The target is the peptidase C39-like domain-containing protein from Peptoniphilus.

Target sequence: MEKNRIANLDTYVEKTYPGARLIESSDLELPDFLQRDFQDSHNNCTIASLTRLINYYFKDKDKFEIYDEVFGIAKKNGYFKSIGTLPIMISHIANSYFKKNKIAIRARGIYLGNFYSHVKDEIDNFRPLLMNLGSGYYKNHSLVVSGYSIYRFRGMKLKFLHVYDGWNKSKSYIDYNDLRGFMKLPIFSYNVFSVDILEDL

Starting minibinder sequence: MNYEIFTIILKYKGHTFFLNVARNKDEDTFKITGIMYISEKEISDEEFEKVLKELKPLKPEILKAIKEAYEKGENEIIIN

All structures and outcomes here are computed predictions, and none was measured experimentally.

Round 1. Binder Ile35, on strand 3, shares a backbone hydrogen bond with target Ala104 and rests against target Val195 and Leu198. What does Ile35Lys do?

Result: The design ranks far worse and has no reliable binding pose, so the starting design remains the running best. A charge is probably costly among these nonpolar side chains.

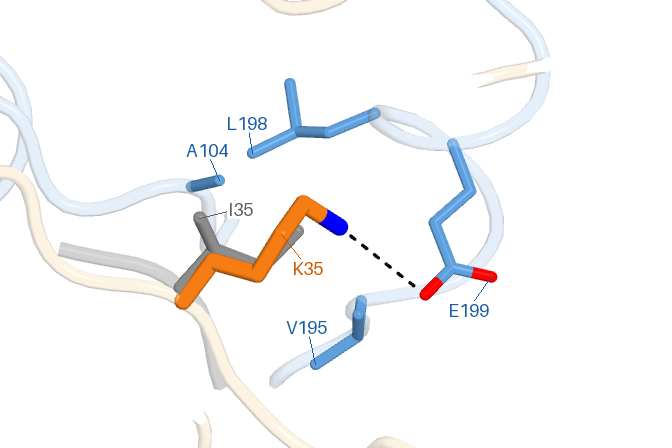
Ile35Lys, with the old side chain gray, the new one orange, and target Ala104, Val195 and Leu198 blue. Dashes in these pictures mark polar contacts in a single prediction; the text follows the consensus of the predictions, so the two can differ.

Round 2. On strand 1, binder Tyr3 touches target Leu28 and Phe126 and hydrogen-bonds to the backbone of target Glu29. How does Tyr3Phe fare?

Result: Predicted affinity is lower, and the mutation is dropped. The binder's placement becomes uncertain. Phenylalanine keeps the ring but lacks the hydroxyl, suggesting that the hydrogen bond matters.

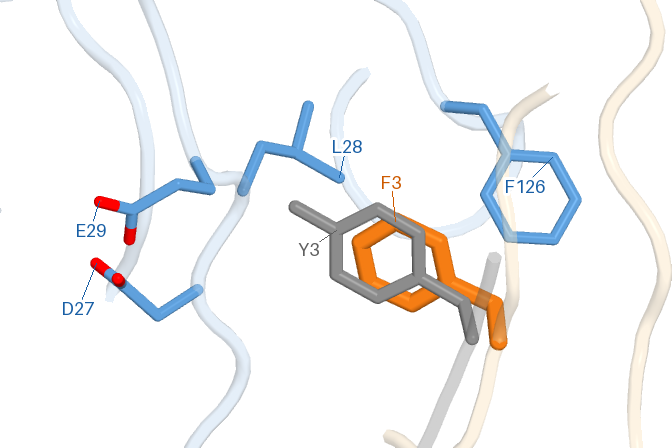
Tyr3Phe with target Asp27, Leu28, Glu29 and Phe126.

Round 3. Binder Lys59, on helix 1, lies against target Leu198 and Leu201. What happens when Lys59Gly removes its side chain?

Result: The ranking is about the same, and Lys59 stays. Glycine hardly reaches either leucine, but binder Leu63 now meets target Leu201, which may compensate.

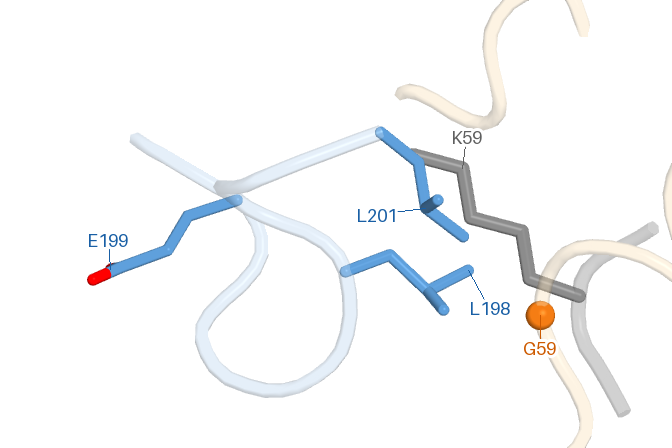
Lys59Gly with target Leu198 and Leu201.

Round 4. What if Lys59Phe instead puts an aromatic ring where the binder's lysine meets those two target leucines?

Result: This design ranks better and becomes the running best. Phe59 contacts target Ile197 and Leu198, and its broad nonpolar face probably covers this hydrophobic patch better than lysine or glycine can.

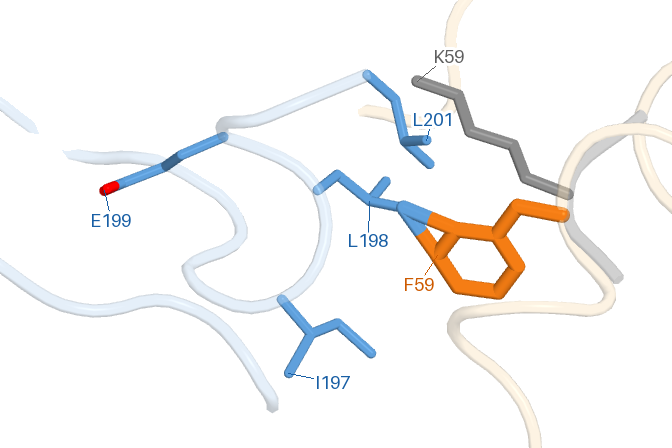
Lys59Phe with target Ile197, Leu198 and Leu201.

Round 5. Binder Tyr3 still contacts Leu28, Phe126 and the Glu29 backbone of the target. How does Tyr3Phe fare with binder Phe59 in place?

Result: It is far inferior by the score, so tyrosine stays. Again no dependable pose emerges. The improved helix contact apparently cannot make up for the missing hydroxyl.

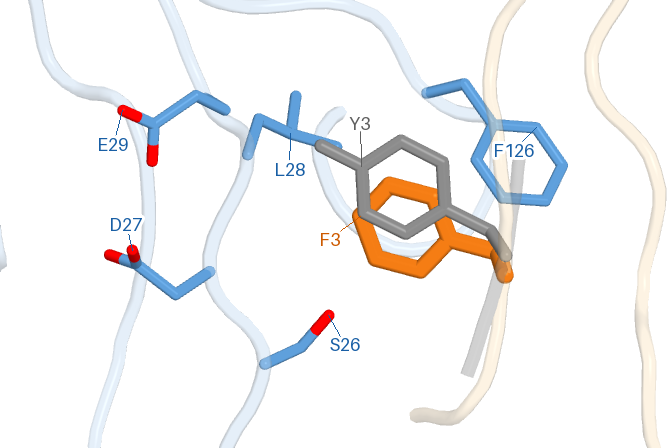
Tyr3Phe with target Ser26, Leu28, Glu29 and Phe126.

Round 6. Binder Tyr3 has those same contacts, while Phe48 on the binder's helix leans on target Lys102 and Ile103. What follows from Tyr3His + Phe48Glu?

Result: Predicted affinity is far lower, and the pair is discarded. The binder cannot be placed with confidence. Histidine may be too short for tyrosine's hydrogen bond, and glutamate puts a charge where a nonpolar ring packed. Either or both could be responsible.

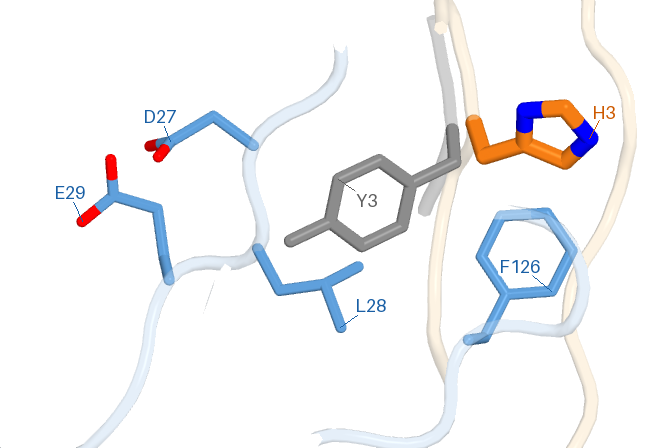
Tyr3His with target Leu28, Glu29 and Phe126.

Round 7. Binder Ala22, on strand 2, touches target Phe126. Binder Lys31, on strand 3, lies against that ring too and hydrogen-bonds to target Asn125. What does Ala22Leu + Lys31Ser do?

Result: The pair ranks far worse and is dropped. Leu22 still touches Phe126, but Ser31 makes no lasting contact. Contacts elsewhere are both gained and lost, with binder Met1 leaving target Asp124, for example. Serine is probably too short to reach Asn125, and leucine's bulk may shift the binder, but the effects cannot be separated.

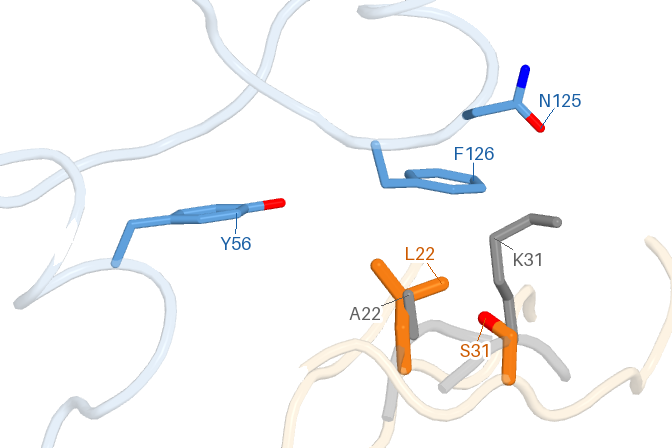
Ala22Leu + Lys31Ser with target Tyr56, Asn125 and Phe126.

Round 8. Binder Phe59 covers target Ile197 and Leu198. How does the small, polar replacement Phe59Ser compare?

Result: It is inferior by the score, and Phe59 stays. Serine only grazes target Ile197, Leu198 and Leu201. Binder Ile35 picks up a contact with Ile197, apparently too little to replace the ring.

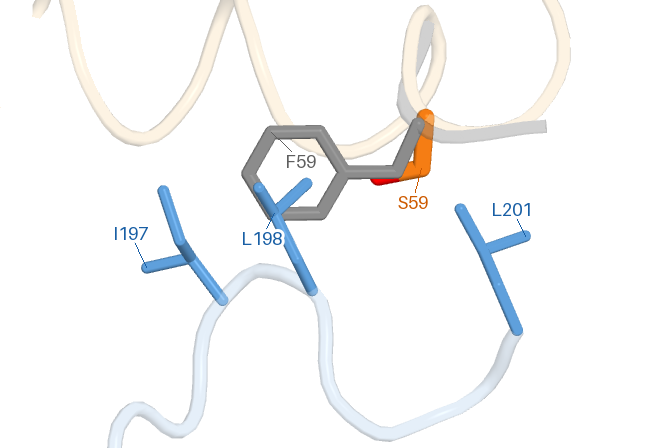
Phe59Ser with target Ile197, Leu198 and Leu201.

Round 9. Binder Ile43, in a loop, touches target Lys102, while binder Tyr3 holds the target's Glu29 backbone beside Leu28 and Phe126. What comes of Tyr3Phe + Ile43Leu?

Result: The design ranks far worse, lacks a reliable pose and is set aside. Tyr3Phe alone does similar damage, so this says little about Ile43Leu.

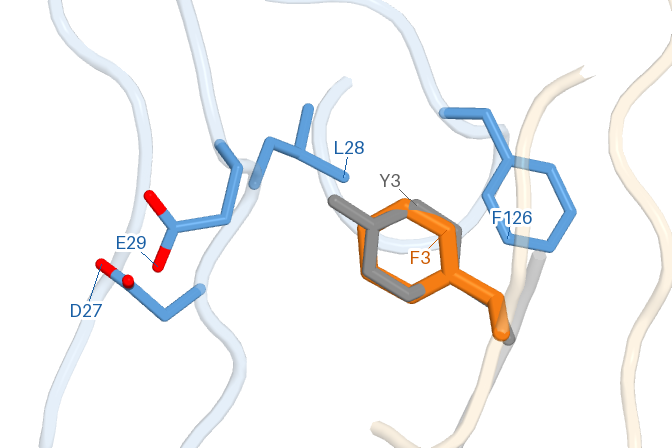
Tyr3Phe with target Asp27, Leu28, Glu29 and Phe126.

Round 10. Phe59His puts a different ring where the binder meets target Ile197 and Leu198. What is the effect?

Result: Predicted affinity is lower, so phenylalanine is retained. His59 keeps the contact with Leu198 but loses Ile197. A smaller, more polar ring seems less suited to this patch.

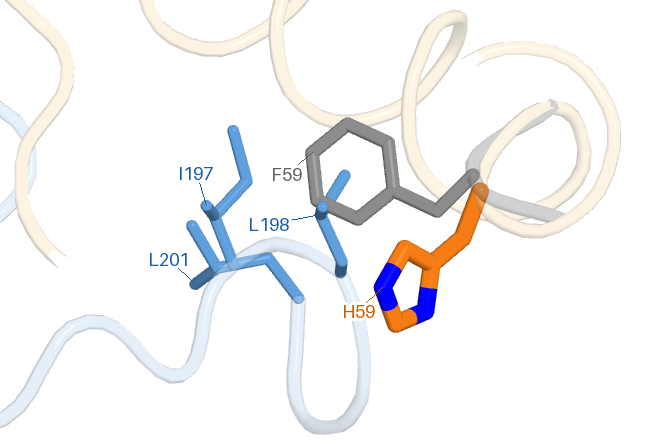
Phe59His with target Ile197, Leu198 and Leu201.

Round 11. Binder Thr33, on strand 3, sits against target Tyr57. What does Thr33Ala do?

Result: The mutant ranks far worse and is rejected, with no trustworthy pose. Threonine may fill space beside Tyr57, and its branched side chain also favors a strand more than alanine does.

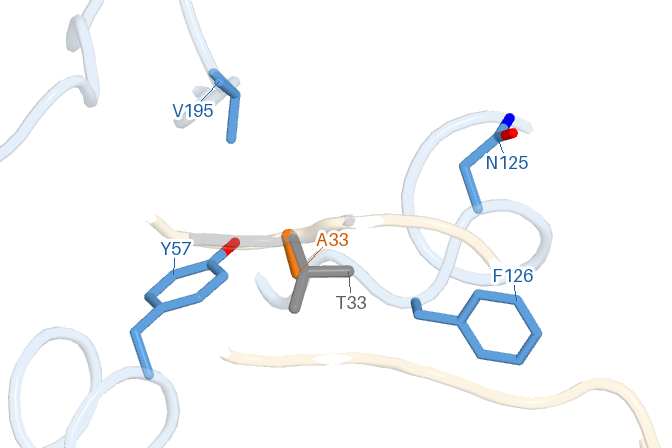
Thr33Ala with target Tyr57, Asn125, Phe126 and Val195.

Round 12. Binder Asn20, on strand 2, touches target Tyr57. Binder Asp45, on helix 1, forms salt bridges with target Lys99 and Lys102. How does Asn20His + Asp45Asn fare?

Result: The pair is superior by the score, and both mutations enter the running best. His20 contacts target Tyr56 and Tyr57 and hydrogen-bonds to the Tyr56 backbone. Asn45 gives up the salt bridges but still touches Lys99 and hydrogen-bonds to Lys102, which loses its contact with binder Ile43. The new interactions may outweigh those lost, though neither mutation can be credited alone.

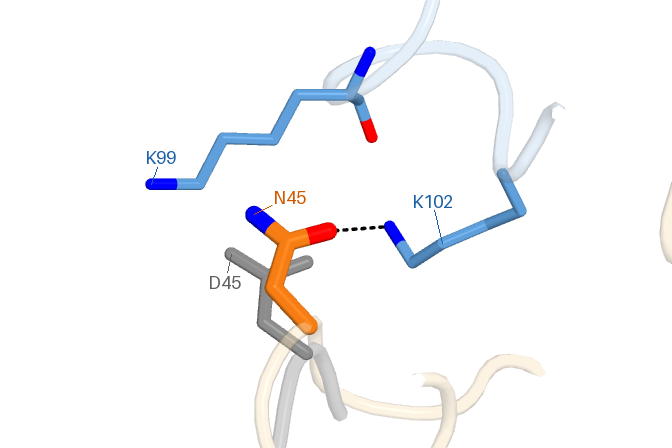
Asp45Asn with target Lys99 and Lys102.

Round 13. Binder Asn24, on strand 2, just brushes target Phe126, and binder Lys31 touches and hydrogen-bonds to target Asn125. What happens with Asn24Met + Lys31Thr?

Result: This ranks worse, and neither mutation is kept. Met24 settles against Phe126, but Thr31 loses Asn125 and only skims Phe126. Binder Met1 also leaves target Asp124 and Phe126. As in round 7, losing lysine's reach is a plausible cause, though it is not isolated.

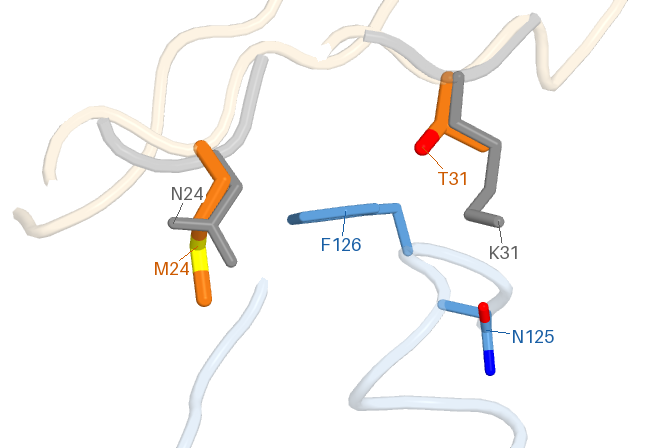
Asn24Met + Lys31Thr with target Asn125 and Phe126.

Round 14. Binder Phe18, on strand 2, rests against target Phe58. What does Phe18Gln do?

Result: Predicted affinity is far higher, making this the running best. Gln18 has only glancing contact with target Phe58 and Asp60, so the contacts do not explain the gain.

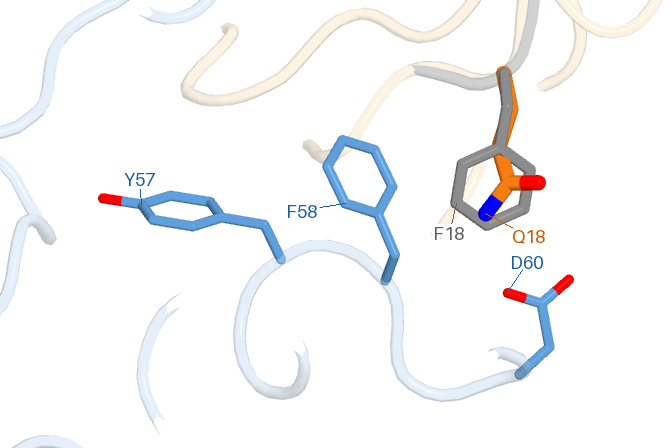
Phe18Gln with target Tyr57, Phe58 and Asp60.

Round 15. Binder Met36, on strand 3, fits among target Phe58, Lys61 and Ile103. How does Met36Gln compare?

Result: It is inferior by the score, so methionine stays. Gln36 keeps Phe58 and Ile103, loses Lys61 and adds a hydrogen bond to the backbone of target Asn101. That bond probably does not repay the cost of placing an amide in largely nonpolar surroundings.

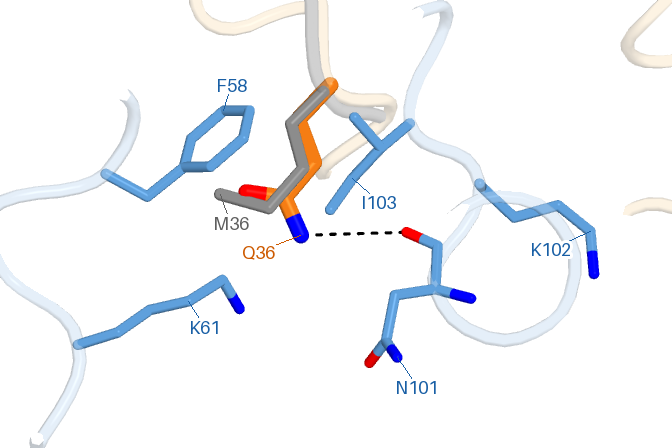
Met36Gln with target Phe58, Lys61, Asn101 and Ile103.

Round 16. Binder Asn45 touches target Lys99 and hydrogen-bonds to target Lys102. What happens when Asn45Gln lengthens it?

Result: Predicted affinity is essentially unchanged, and Asn45 is retained. Gln45 lies against both lysines without the hydrogen bond, suggesting that either arrangement serves here.

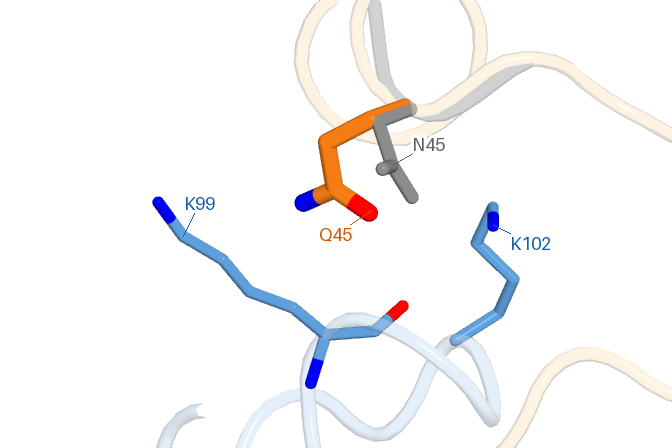
Asn45Gln with target Lys99 and Lys102.

Round 17. Binder Ile35 now touches target Ala104 and Val195 and retains its backbone bond to Ala104. What does Ile35Met do?

Result: The two designs rank about level, and Ile35 stays. Met35 loses Val195 but keeps both interactions with Ala104. Taken with the lysine of round 1, this suggests that nonpolar character matters more than exact shape.

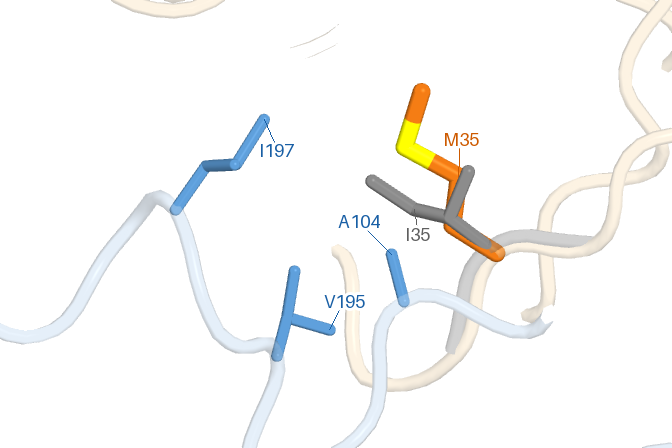
Ile35Met with target Ala104, Val195 and Ile197.

Round 18. Binder Asn24 grazes target Phe126, and binder Ile43 is again in contact with target Lys102. How does Asn24Glu + Ile43Lys fare?

Result: The pair ranks worse and is dropped. Glu24 lies against Phe126, while Lys43 trades the packing against Lys102 for a backbone hydrogen bond. A carboxylate beside a nonpolar ring, or one lysine near another, could account for the decline.

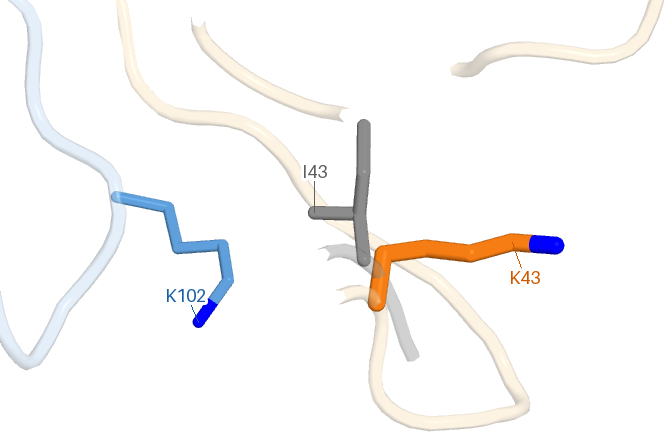
Ile43Lys with target Lys102.

The best design overall comes from round 14. It carries Phe18Gln + Asn20His + Asp45Asn + Lys59Phe, ranks far better than the start and has a confidently predicted interface.

Final sequence: MNYEIFTIILKYKGHTFQLHVARNKDEDTFKITGIMYISEKEISNEEFEKVLKELKPLFPEILKAIKEAYEKGENEIIIN

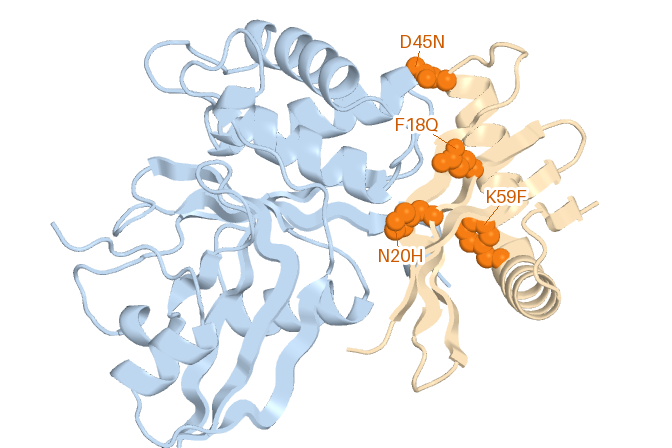
The final complex, with the target pale blue, the binder pale orange and side chains that differ from the start as orange spheres.

For this target, the predictions favor a binder whose strand 3 pairs with the target backbone, binder Ile35 with target Ala104 and binder Tyr37 with target Lys102. Along that strand they favor threonine at 33 against target Tyr57, nonpolar isoleucine or methionine at 35, and methionine at 36 beside target Phe58 and Ile103. Binder position 3 does best with tyrosine, whose ring meets target Leu28 and Phe126 while its hydroxyl reaches the target backbone. Position 59 does best with a large hydrophobic ring over target Ile197 and Leu198.

Elsewhere on the binder, the predictions prefer glutamine to phenylalanine at 18, and they favor His20 together with either amide at 45. Lys31, which bonds to target Asn125, seems worth keeping, although it is only ever changed alongside another residue. The predictions argue against removing the Tyr3 hydroxyl, trimming Thr33, putting lysine at 35, or placing polar side chains at 36 and 59.